Researcher: A surface that mixes oily and charged side chains asks a binder to bury the former without stranding the latter away from water. That is the problem on our target, a bacterial NAD(P)-dependent dehydrogenase of the short-subunit alcohol dehydrogenase family.

The target sequence: MDVLINSAGIAALAPAEELSLDAWNRTMAVNLSGTFFMSQAVGRHMLAAGRGKIINLASQAASVGLVEHAAYCASKAGVVGLTKVLATEWAGRGVTANCISPTVVLTDLGRKAWAGEKGEAAKREIPVGRFALPREVAGAALFLASGASDMINGADLVVDGGYTIR

The starting nanobody: QVQLQESGGGLVQPGGSLRLSCAASGRFSQIIGMSWFRQAPGKEREFVAVASWTGTSPFYADSVQGRFTVSRDDAKNTVYLQMNSLKPEDTAVYYCAILVLDEGGRVQRYWGQGTQVTVSA

Structure prediction before any mutation:
């Protein structure tokens, strides 16, 4: 197997002035450190083989400020940044690294977290007018995993219905 | 301090199966992930498999893909390596490694002592 997809993520929501050190550290450790060290371990194998594709799940949070998401936003912006470094350093040895940045994805957790008026208000902020489906993110991942994407490197493939372009 | 307890190794015939386990105990704030490595006599330690504790995408070395499966029990802080269709080339000492956030806010890696797997006719 020559494709790694890093999809780990947690969020600890709090007003920025109330976010605990522990919540910050856990979010950074799982989302950012976890993504890097997984990429490093697998990347050593890919570099030895001379081929591989790394796909890191970032978020709309990597490029916009979301209320109560200080650690989450910081961690996902860090994922975009580290992906560029991997892409730059490893491309000459047959390994590419890219991000996918979705909006809210309608998993079981996403449906619960965004149910009701909060979710309806959030959809109105998205030009397409709805949240993403898991299969739409999977489709982006399949494309980035395929040979059709061989010249795509260090990119952030946005799957957010236009949320972050406005 | 974190401790890893590995078990499940042993002697098995080619084509056989073994299940390794690695249980983490001690003081830590968050498990980030667990990995399996192996070292055959006279060779370098090599990557076998990794599971993110909060992620859902395990990754396997090419040499074990399709034969080995990683799984976990969150309640026991334990990761398993199910090894099927074993070959003599799988003979090695198998090491568990864990990546954690400790209670002091540092990301740390810990290694188990290893468990021997021998595949011979």
């Amino acid at each position: 197997m020559d494709v790694l997809i890093n999809s780990a993520g947690i969020a600890a929501l709090a007003p920025a002035e109330e976010l605990s050190l522990d919540a910050w550290n856990r979010t950074m450790a799982v989302n950012l450190s976890g993504t890097f060290f997984m990429s490093q371990a697998v990347g050593r194998h890919m570099l030895a083989a001379g081929r591989g594709k790394i796909i890191n799940l970032a978020s709309q949070a990597a490029s916009v400020g979301l209320v109560e998401h200080a650690a989450y936003c910081a961690s996902k912006a860090g994922v975009v940044g580290l992906t560029k470094v991997l892409a730059t350093e490893w491309a000459g040895r047959g390994v590419t690294a890219n991000c996918i940045s979705p909006t809210v994805v309608l998993t079981d957790l996403g449906r619960k977290a965004w149910a009701g008026e909060k979710g309806e208000a959030a959809k109105r902020e998205i030009p397409v007018g709805r949240f993403a489906l898991p299969r739409e993110v999977a489709g982006a991942a399949l494309f980035l995993a395929s040979g059709a994407s061989d010249m795509i490197n260090g990119a952030d493939l946005v799957v957010d219905g236009g949320y972050t372009i406005r | 301090q974190v401790q890893l307890q590995e078990s499940g190794g042993g002697l098995v015939q080619p084509g056989g199966s073994l299940r390794l386990s690695c249980a983490a105990s001690g003081r830590f704030s968050q498990i980030i992930g667990m990995s399996w490595f192996r070292q055959a006599p006279g060779k370098e330690r090599e990557f076998v498999a990794v599971a993110s504790w909060t992620g859902t995408s395990p990754f396997y070395a090419d040499s074990v893909q399709g034969r080995f499966t990683v799984s976990r029990d969150d309640a026991k802080n334990t990761v398993y390596l199910q090894m099927n269709s074993l070959k003599p080339e799988d003979t090695a000492v198998y090491y568990c490694a864990i990546l954690v956030l400790d209670e002091g806010g540092r990301v740390q890696r810990y290694w188990g002592q290893g468990t021997q797997v021998t595949v011979s006719a």

Numbering runs sequentially along each chain, without an antibody scheme. Where does the binder sit?

Modeller: Every structure and outcome here is a computer prediction, not a measurement. The binder's CDR1 and CDR3 loops meet the target's helical stretch from Asn25 to Phe37, while CDR2 reaches its Met38, Val42 and neighbours. Each variant is compared with the parent sequence, the best design so far.

Researcher: With Q30N in CDR1 and V107I in CDR3, would the binder lose grip?

Modeller: Yes, its predicted grip loosens sharply. In the parent, Gln30 rests against target Val30, and Val107 against target Ser33. One swap shortens an amide and the other adds bulk, but the variant finds no reliable placement, so neither can be singled out. Both are dropped.

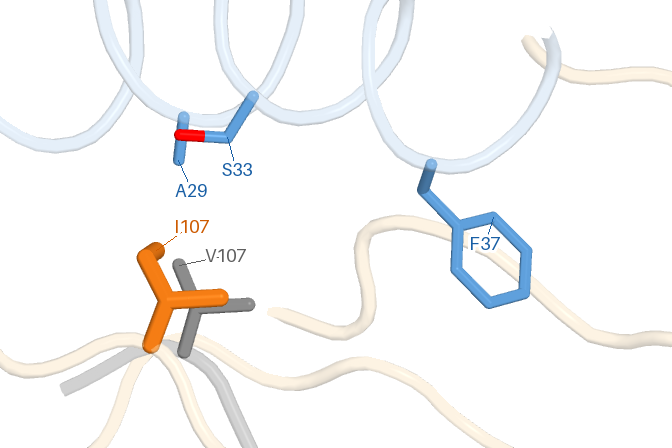
V107I near target Ala29, Ser33 and Phe37, with the old side chain gray, the new one orange and target residues blue. In every panel, a dashed line is a polar contact in that particular model; only those that persist from model to model count as bonds in the text.

Researcher: Is S29Q with G33M, both in CDR1, enhancing, neutral or detrimental?

Modeller: Enhancing, by prediction, and this becomes the parent sequence. Ser29's backbone hydrogen bond to target Arg26 goes, and Gln29 only grazes target Asp22. Gly33 had no lasting contact, whereas Met33 lies against target Phe37 and Met38. A flexible, oily side chain plausibly fills empty space there, though the swaps are not separated. Binder Trp53 also takes over from Thr54 against target Val30.

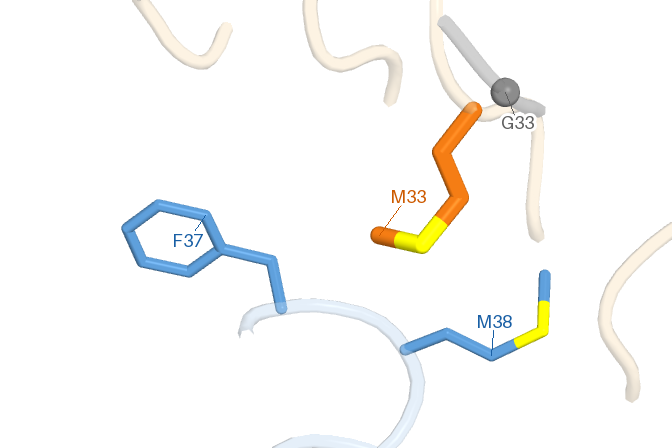
G33M beside target Phe37 and Met38.

Researcher: After R109V in CDR3, does binding go down?

Modeller: Yes, it is predicted to fall steeply, so the parent stays. Arg109 sits near the target's Arg44, and removing that like charge might seem helpful. Yet with valine no dependable binding arrangement emerges. The contacts do not explain this.

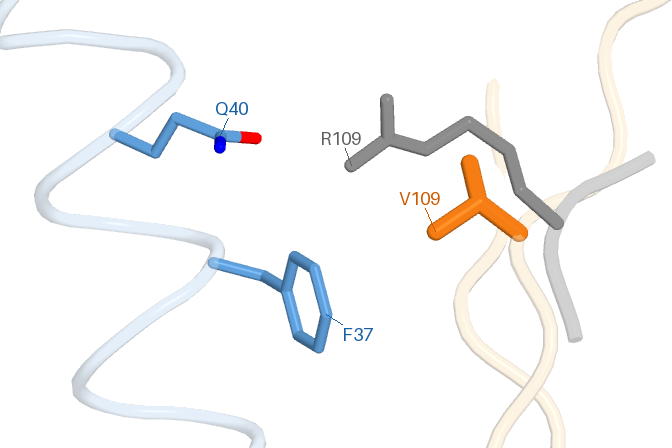
R109V with target Phe37 and Gln40.

Researcher: Is the variant with L101F and V107R in CDR3 predicted to bind more strongly?

Modeller: No, it appears to bind far more weakly and is discarded. Leu101 nestles against target Asn25, Arg26 and Ala29, and Val107 against target Ala29 and Ser33. The variant has no settled position. A rigid ring and a long, charged side chain may crowd this helix face, though either could be responsible.

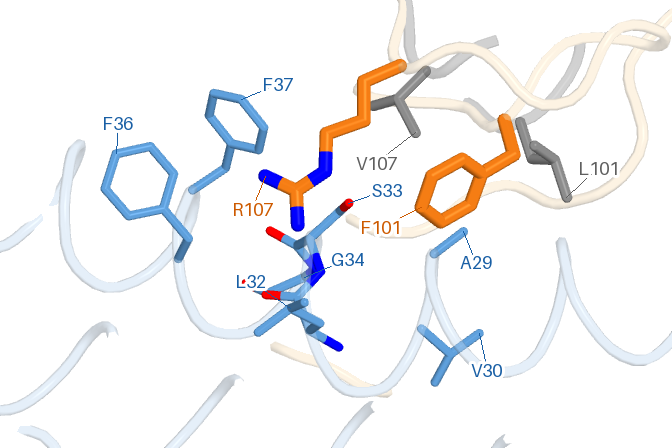
V107R and L101F, with the variant laid onto the earlier design's pose, beside target Ala29, Val30, Leu32, Ser33, Gly34, Phe36 and Phe37.

Researcher: Does T54V in CDR2 with G105E in CDR3 outperform the parent sequence?

Modeller: No, it underperforms badly in the prediction, and neither swap is kept. Thr54 only brushes the target from Ser7 to Ile10, and Gly105 skims target Asn25. The variant cannot be placed with confidence. Losing a hydroxyl or glycine's flexibility might disturb the loops, but such faint contacts leave the cause open.

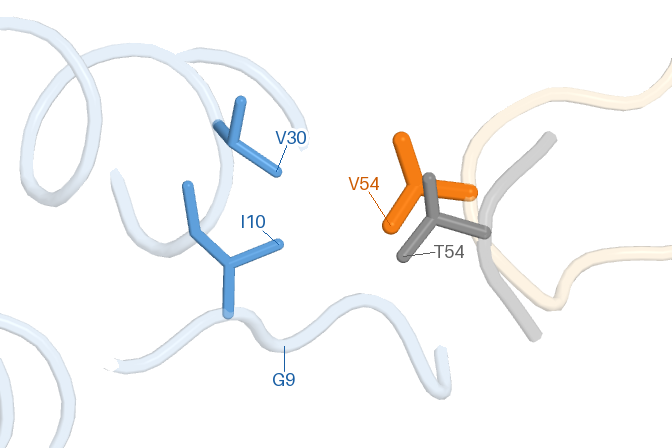
T54V near target Gly9, Ile10 and Val30.

Researcher: How does Q30D in CDR1 with Q108E in CDR3 fare?

Modeller: It is expected to fare better, and becomes the parent sequence. Gln30 had a hydrogen bond to target Arg26, and Asp30 now forms a salt bridge with it, pairing opposite charges. Position 108 stays clear of the target either way. The bridge is the likelier explanation, though it is not isolated, and CDR2 adjusts too: Ser52 meets target Met38, Thr54 replaces Trp53 against target Val30, and Thr56 bonds to the backbone of target Ser7.

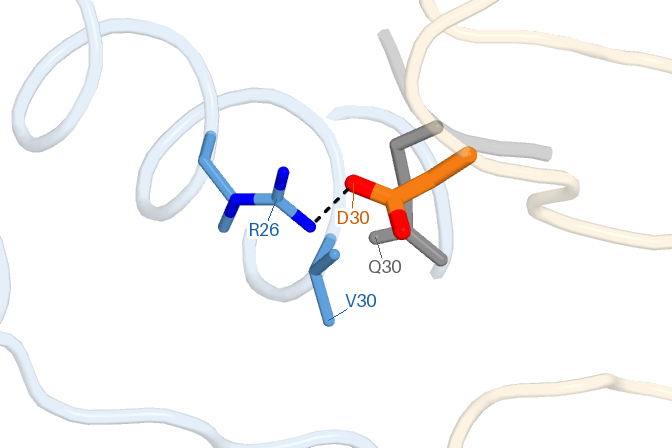
Q30D with target Arg26 and Val30.

Researcher: Would L99F in CDR3 loosen the grip?

Modeller: Yes, the modelled grip loosens, so leucine stays. Both side chains lean on target Phe37, and the ring finds no new partner. I infer that leucine's smaller shape fits better. An aromatic neighbour does not automatically call for another aromatic.

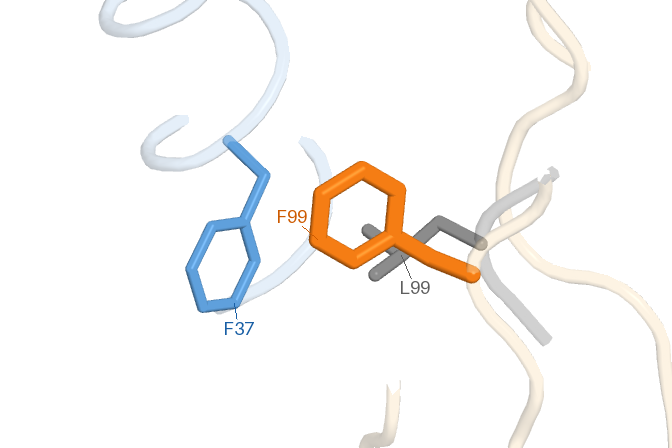
L99F beside target Phe37.

Researcher: How would you classify Q29S with M33Q in CDR1?

Modeller: Strongly detrimental in the model, and both are left behind. Gln29 only grazed target Asp22, and Ser29 makes no lasting contact. Gln33 is about as long as methionine but scarcely reaches target Phe37 and Met38, and binder Thr56 loses that Met38 too. A polar amide probably suits this greasy patch poorly, although the paired swap prevents firm attribution.

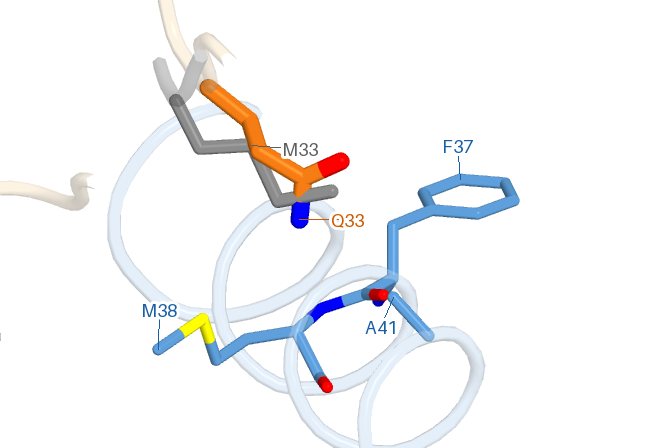
M33Q with target Phe37, Met38 and Ala41.

Researcher: Does binding drop after G55F and F59G in CDR2?

Modeller: Yes, predicted binding drops, and the parent stands. Gly55's backbone bond to target Ser7 disappears, and Phe55 merely brushes target Gly9, Ile10 and Leu109. Phe59 covered target Leu4, Val42, His45 and Met46, which glycine leaves bare. Binder Phe47 and Trp53 gain contacts while Ser52 and Thr56 lose theirs. The relocated ring seems a poor exchange, though the two effects are entangled.

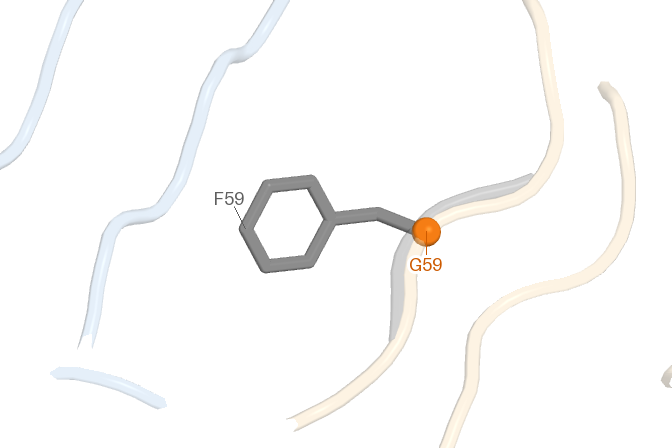
F59G, with the old binder laid onto the new pose and no target residue close enough to draw.

Researcher: Is the P58T variant, in CDR2, predicted to bind more strongly?

Modeller: Yes, it appears to bind much more strongly, and is the new parent sequence. Pro58 had no lasting contact, and Thr58 only skims target Leu4. But binder Ser57 gains a hydrogen bond to the backbone of target Ile5, in a strand, while Gly55 and Thr56 give up their bonds to target Ser7. Proline restricts the backbone and lacks an amide hydrogen, so replacing it may let this segment settle along the strand.

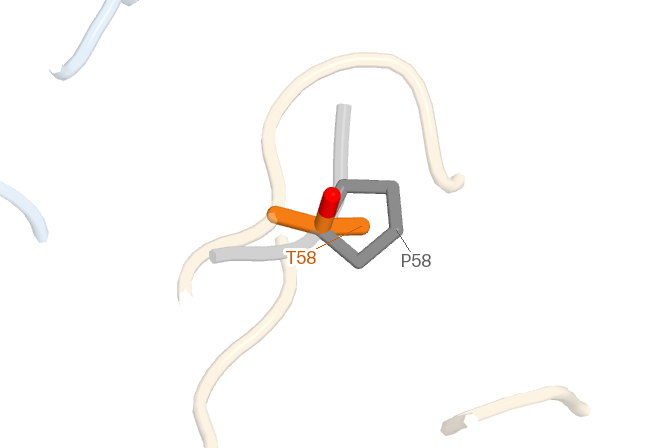
P58T, with no target residue close enough to draw.

Researcher: Does D30N in CDR1 with F59L in CDR2 outperform that parent?

Modeller: No, it is predicted to underperform by a wide margin, and is set aside. Asn30 still touches target Arg26 but, being uncharged, loses the salt bridge. Phe59 spanned target Met1, Val3, Leu4, Val42, His45 and Met46, whereas Leu59 retains only Val42. The whole binder shifts, and either loss could contribute.

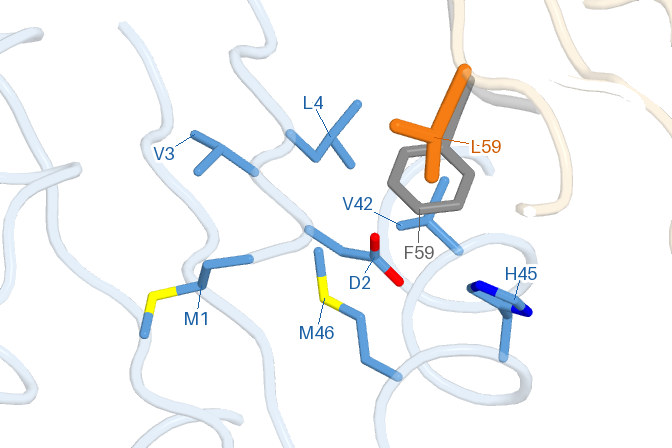
F59L with target Met1, Asp2, Val3, Leu4, Val42, His45 and Met46.

Researcher: How does F59N fare on its own?

Modeller: It fares worse in the prediction, so Phe59 stays. Asn59 keeps target Met1 and Val42 and adds a hydrogen bond to the backbone of target Val3, but abandons Leu4, His45 and Met46. This isolated swap suggests that broad nonpolar coverage is worth more here than the new bond, which also fits the glycine and leucine variants.

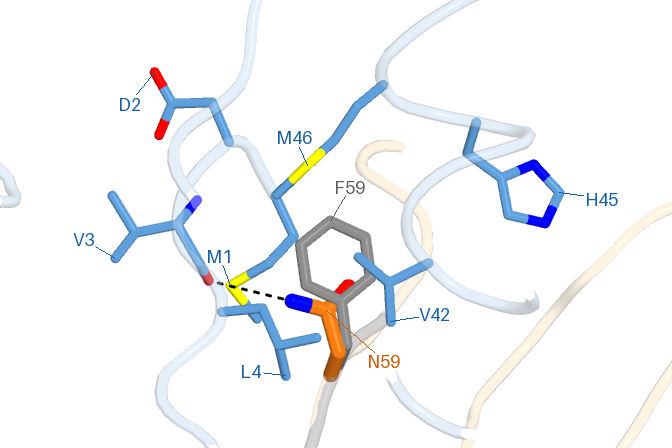
F59N with target Met1, Asp2, Val3, Leu4, Val42, His45 and Met46.

Researcher: Would R106K in CDR3 cost the binder any grip?

Modeller: No, the computed grip stays about the same, and the parent is kept. The positive charge is preserved, and neither side chain steadily engages the target.

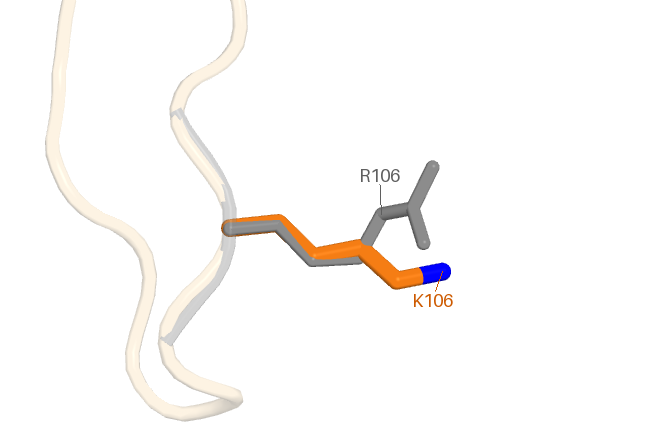
R106K, with no target residue near enough to show.

Researcher: Is G104S in CDR3 enhancing, neutral or detrimental?

Modeller: Neutral, as modelled, so it is not adopted. Neither residue holds onto the target, and the loop apparently has room for a small polar side chain.

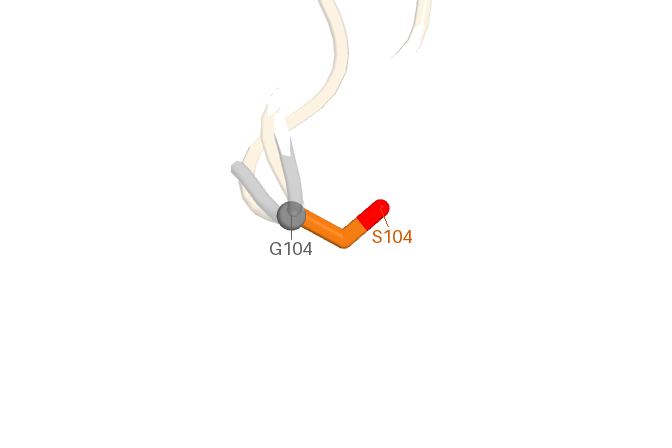
G104S, with no target residue within drawing range.

Researcher: After R109E in CDR3, does binding go down?

Modeller: No, predicted binding stays level, and the parent is unchanged. Here neither arginine nor glutamate has a lasting target contact, so positive charge seems unnecessary. Valine's poor showing came in an earlier parent, and could reflect either that background or valine itself.

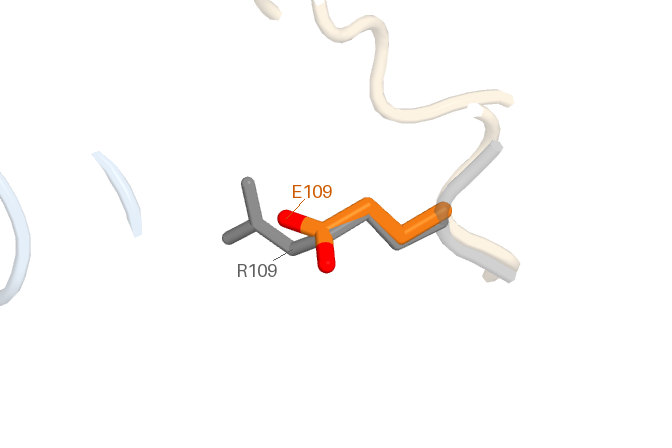
R109E, with no target residue close enough to draw.

Researcher: Is the D102G variant, in CDR3, predicted to bind more strongly?

Modeller: No, it appears comparable and is not carried forward. Position 102 is out of steady contact before and after. Elsewhere, binder Phe59 and Asp62 let go of target Met1, and Asp62 nears the like charge of target Asp2, with little apparent cost.

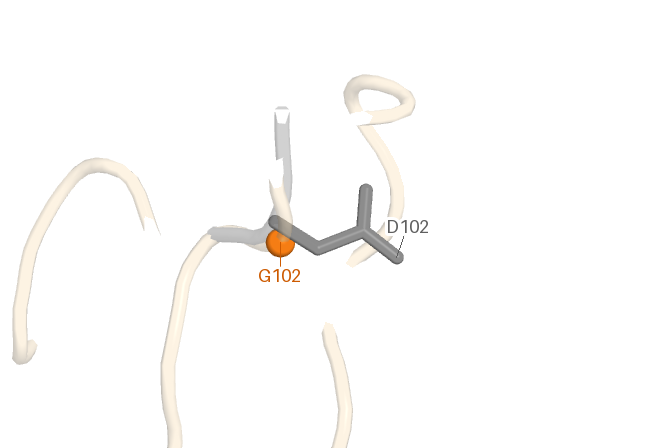
D102G, with no target residue near enough to show.

Researcher: Does M34A in CDR1 outperform the parent sequence?

Modeller: No, they are expected to perform alike, so Met34 remains. Unlike its neighbour Met33, it does not engage the target, and nor does alanine. This position usually faces the nanobody's core, so the result does not establish that folding is unharmed.

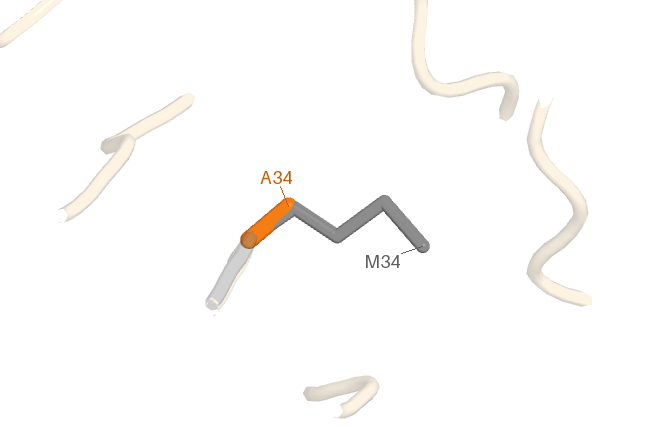
M34A, with no target residue within drawing range.

Researcher: How does S52G in CDR2 with R109E in CDR3 fare?

Modeller: About equally, by prediction, so the parent holds. Serine and glycine both just graze target Met38, and position 109 stays out of contact. Binder Trp53 gains target Ile10, Arg26 and Val30, yet the extra contact brings no clear benefit.

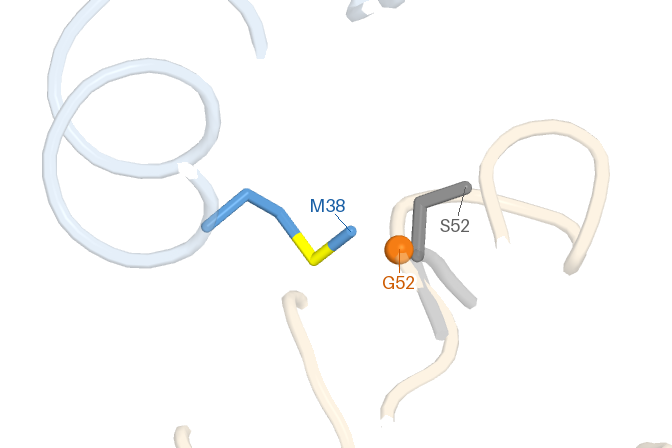
S52G beside target Met38.

Researcher: Which design is best overall?

Modeller: The one carrying S29Q, Q30D, G33M, P58T and Q108E. It is predicted to bind far better than the start, with a confidently modelled interface.

Its sequence: QVQLQESGGGLVQPGGSLRLSCAASGRFQDIIMMSWFRQAPGKEREFVAVASWTGTSTFYADSVQGRFTVSRDDAKNTVYLQMNSLKPEDTAVYYCAILVLDEGGRVERYWGQGTQVTVSA

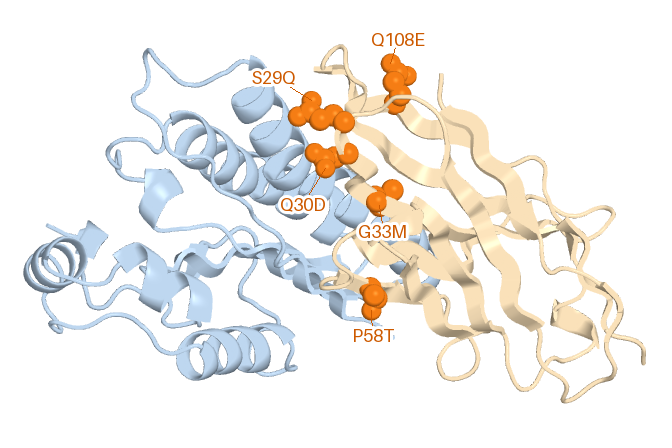
The whole final complex, with the target pale blue, the binder pale orange and side chains that differ from the start as orange spheres.

Researcher: What does this target want from a binder?

Modeller: The predictions favor nonpolar coverage with a well-placed charge at its edge. They favor Phe59 across the target's Leu4, Val42, His45 and Met46, and Leu99 against its Phe37. They also point to a flexible, oily Met33 over target Phe37 and Met38, and an acidic Asp30 facing target Arg26, though both were only changed alongside other swaps. Threonine is preferred to proline at binder position 58, with Ser57 bonding to the backbone of target Ile5 and Ser7. Binder Ile32 and Leu101 cover target Ala29, while Val50 meets target Met38 and framework Phe47 meets target His45.

The predictions argue against smaller or polar residues at binder position 59, a polar one at 33, a ring at 99 and, less certainly, added bulk at 101 and 107. Positions 34, 102, 104 and 106 tolerate the swaps tried without gaining from them, and 109 accepts glutamate, though valine there warrants caution.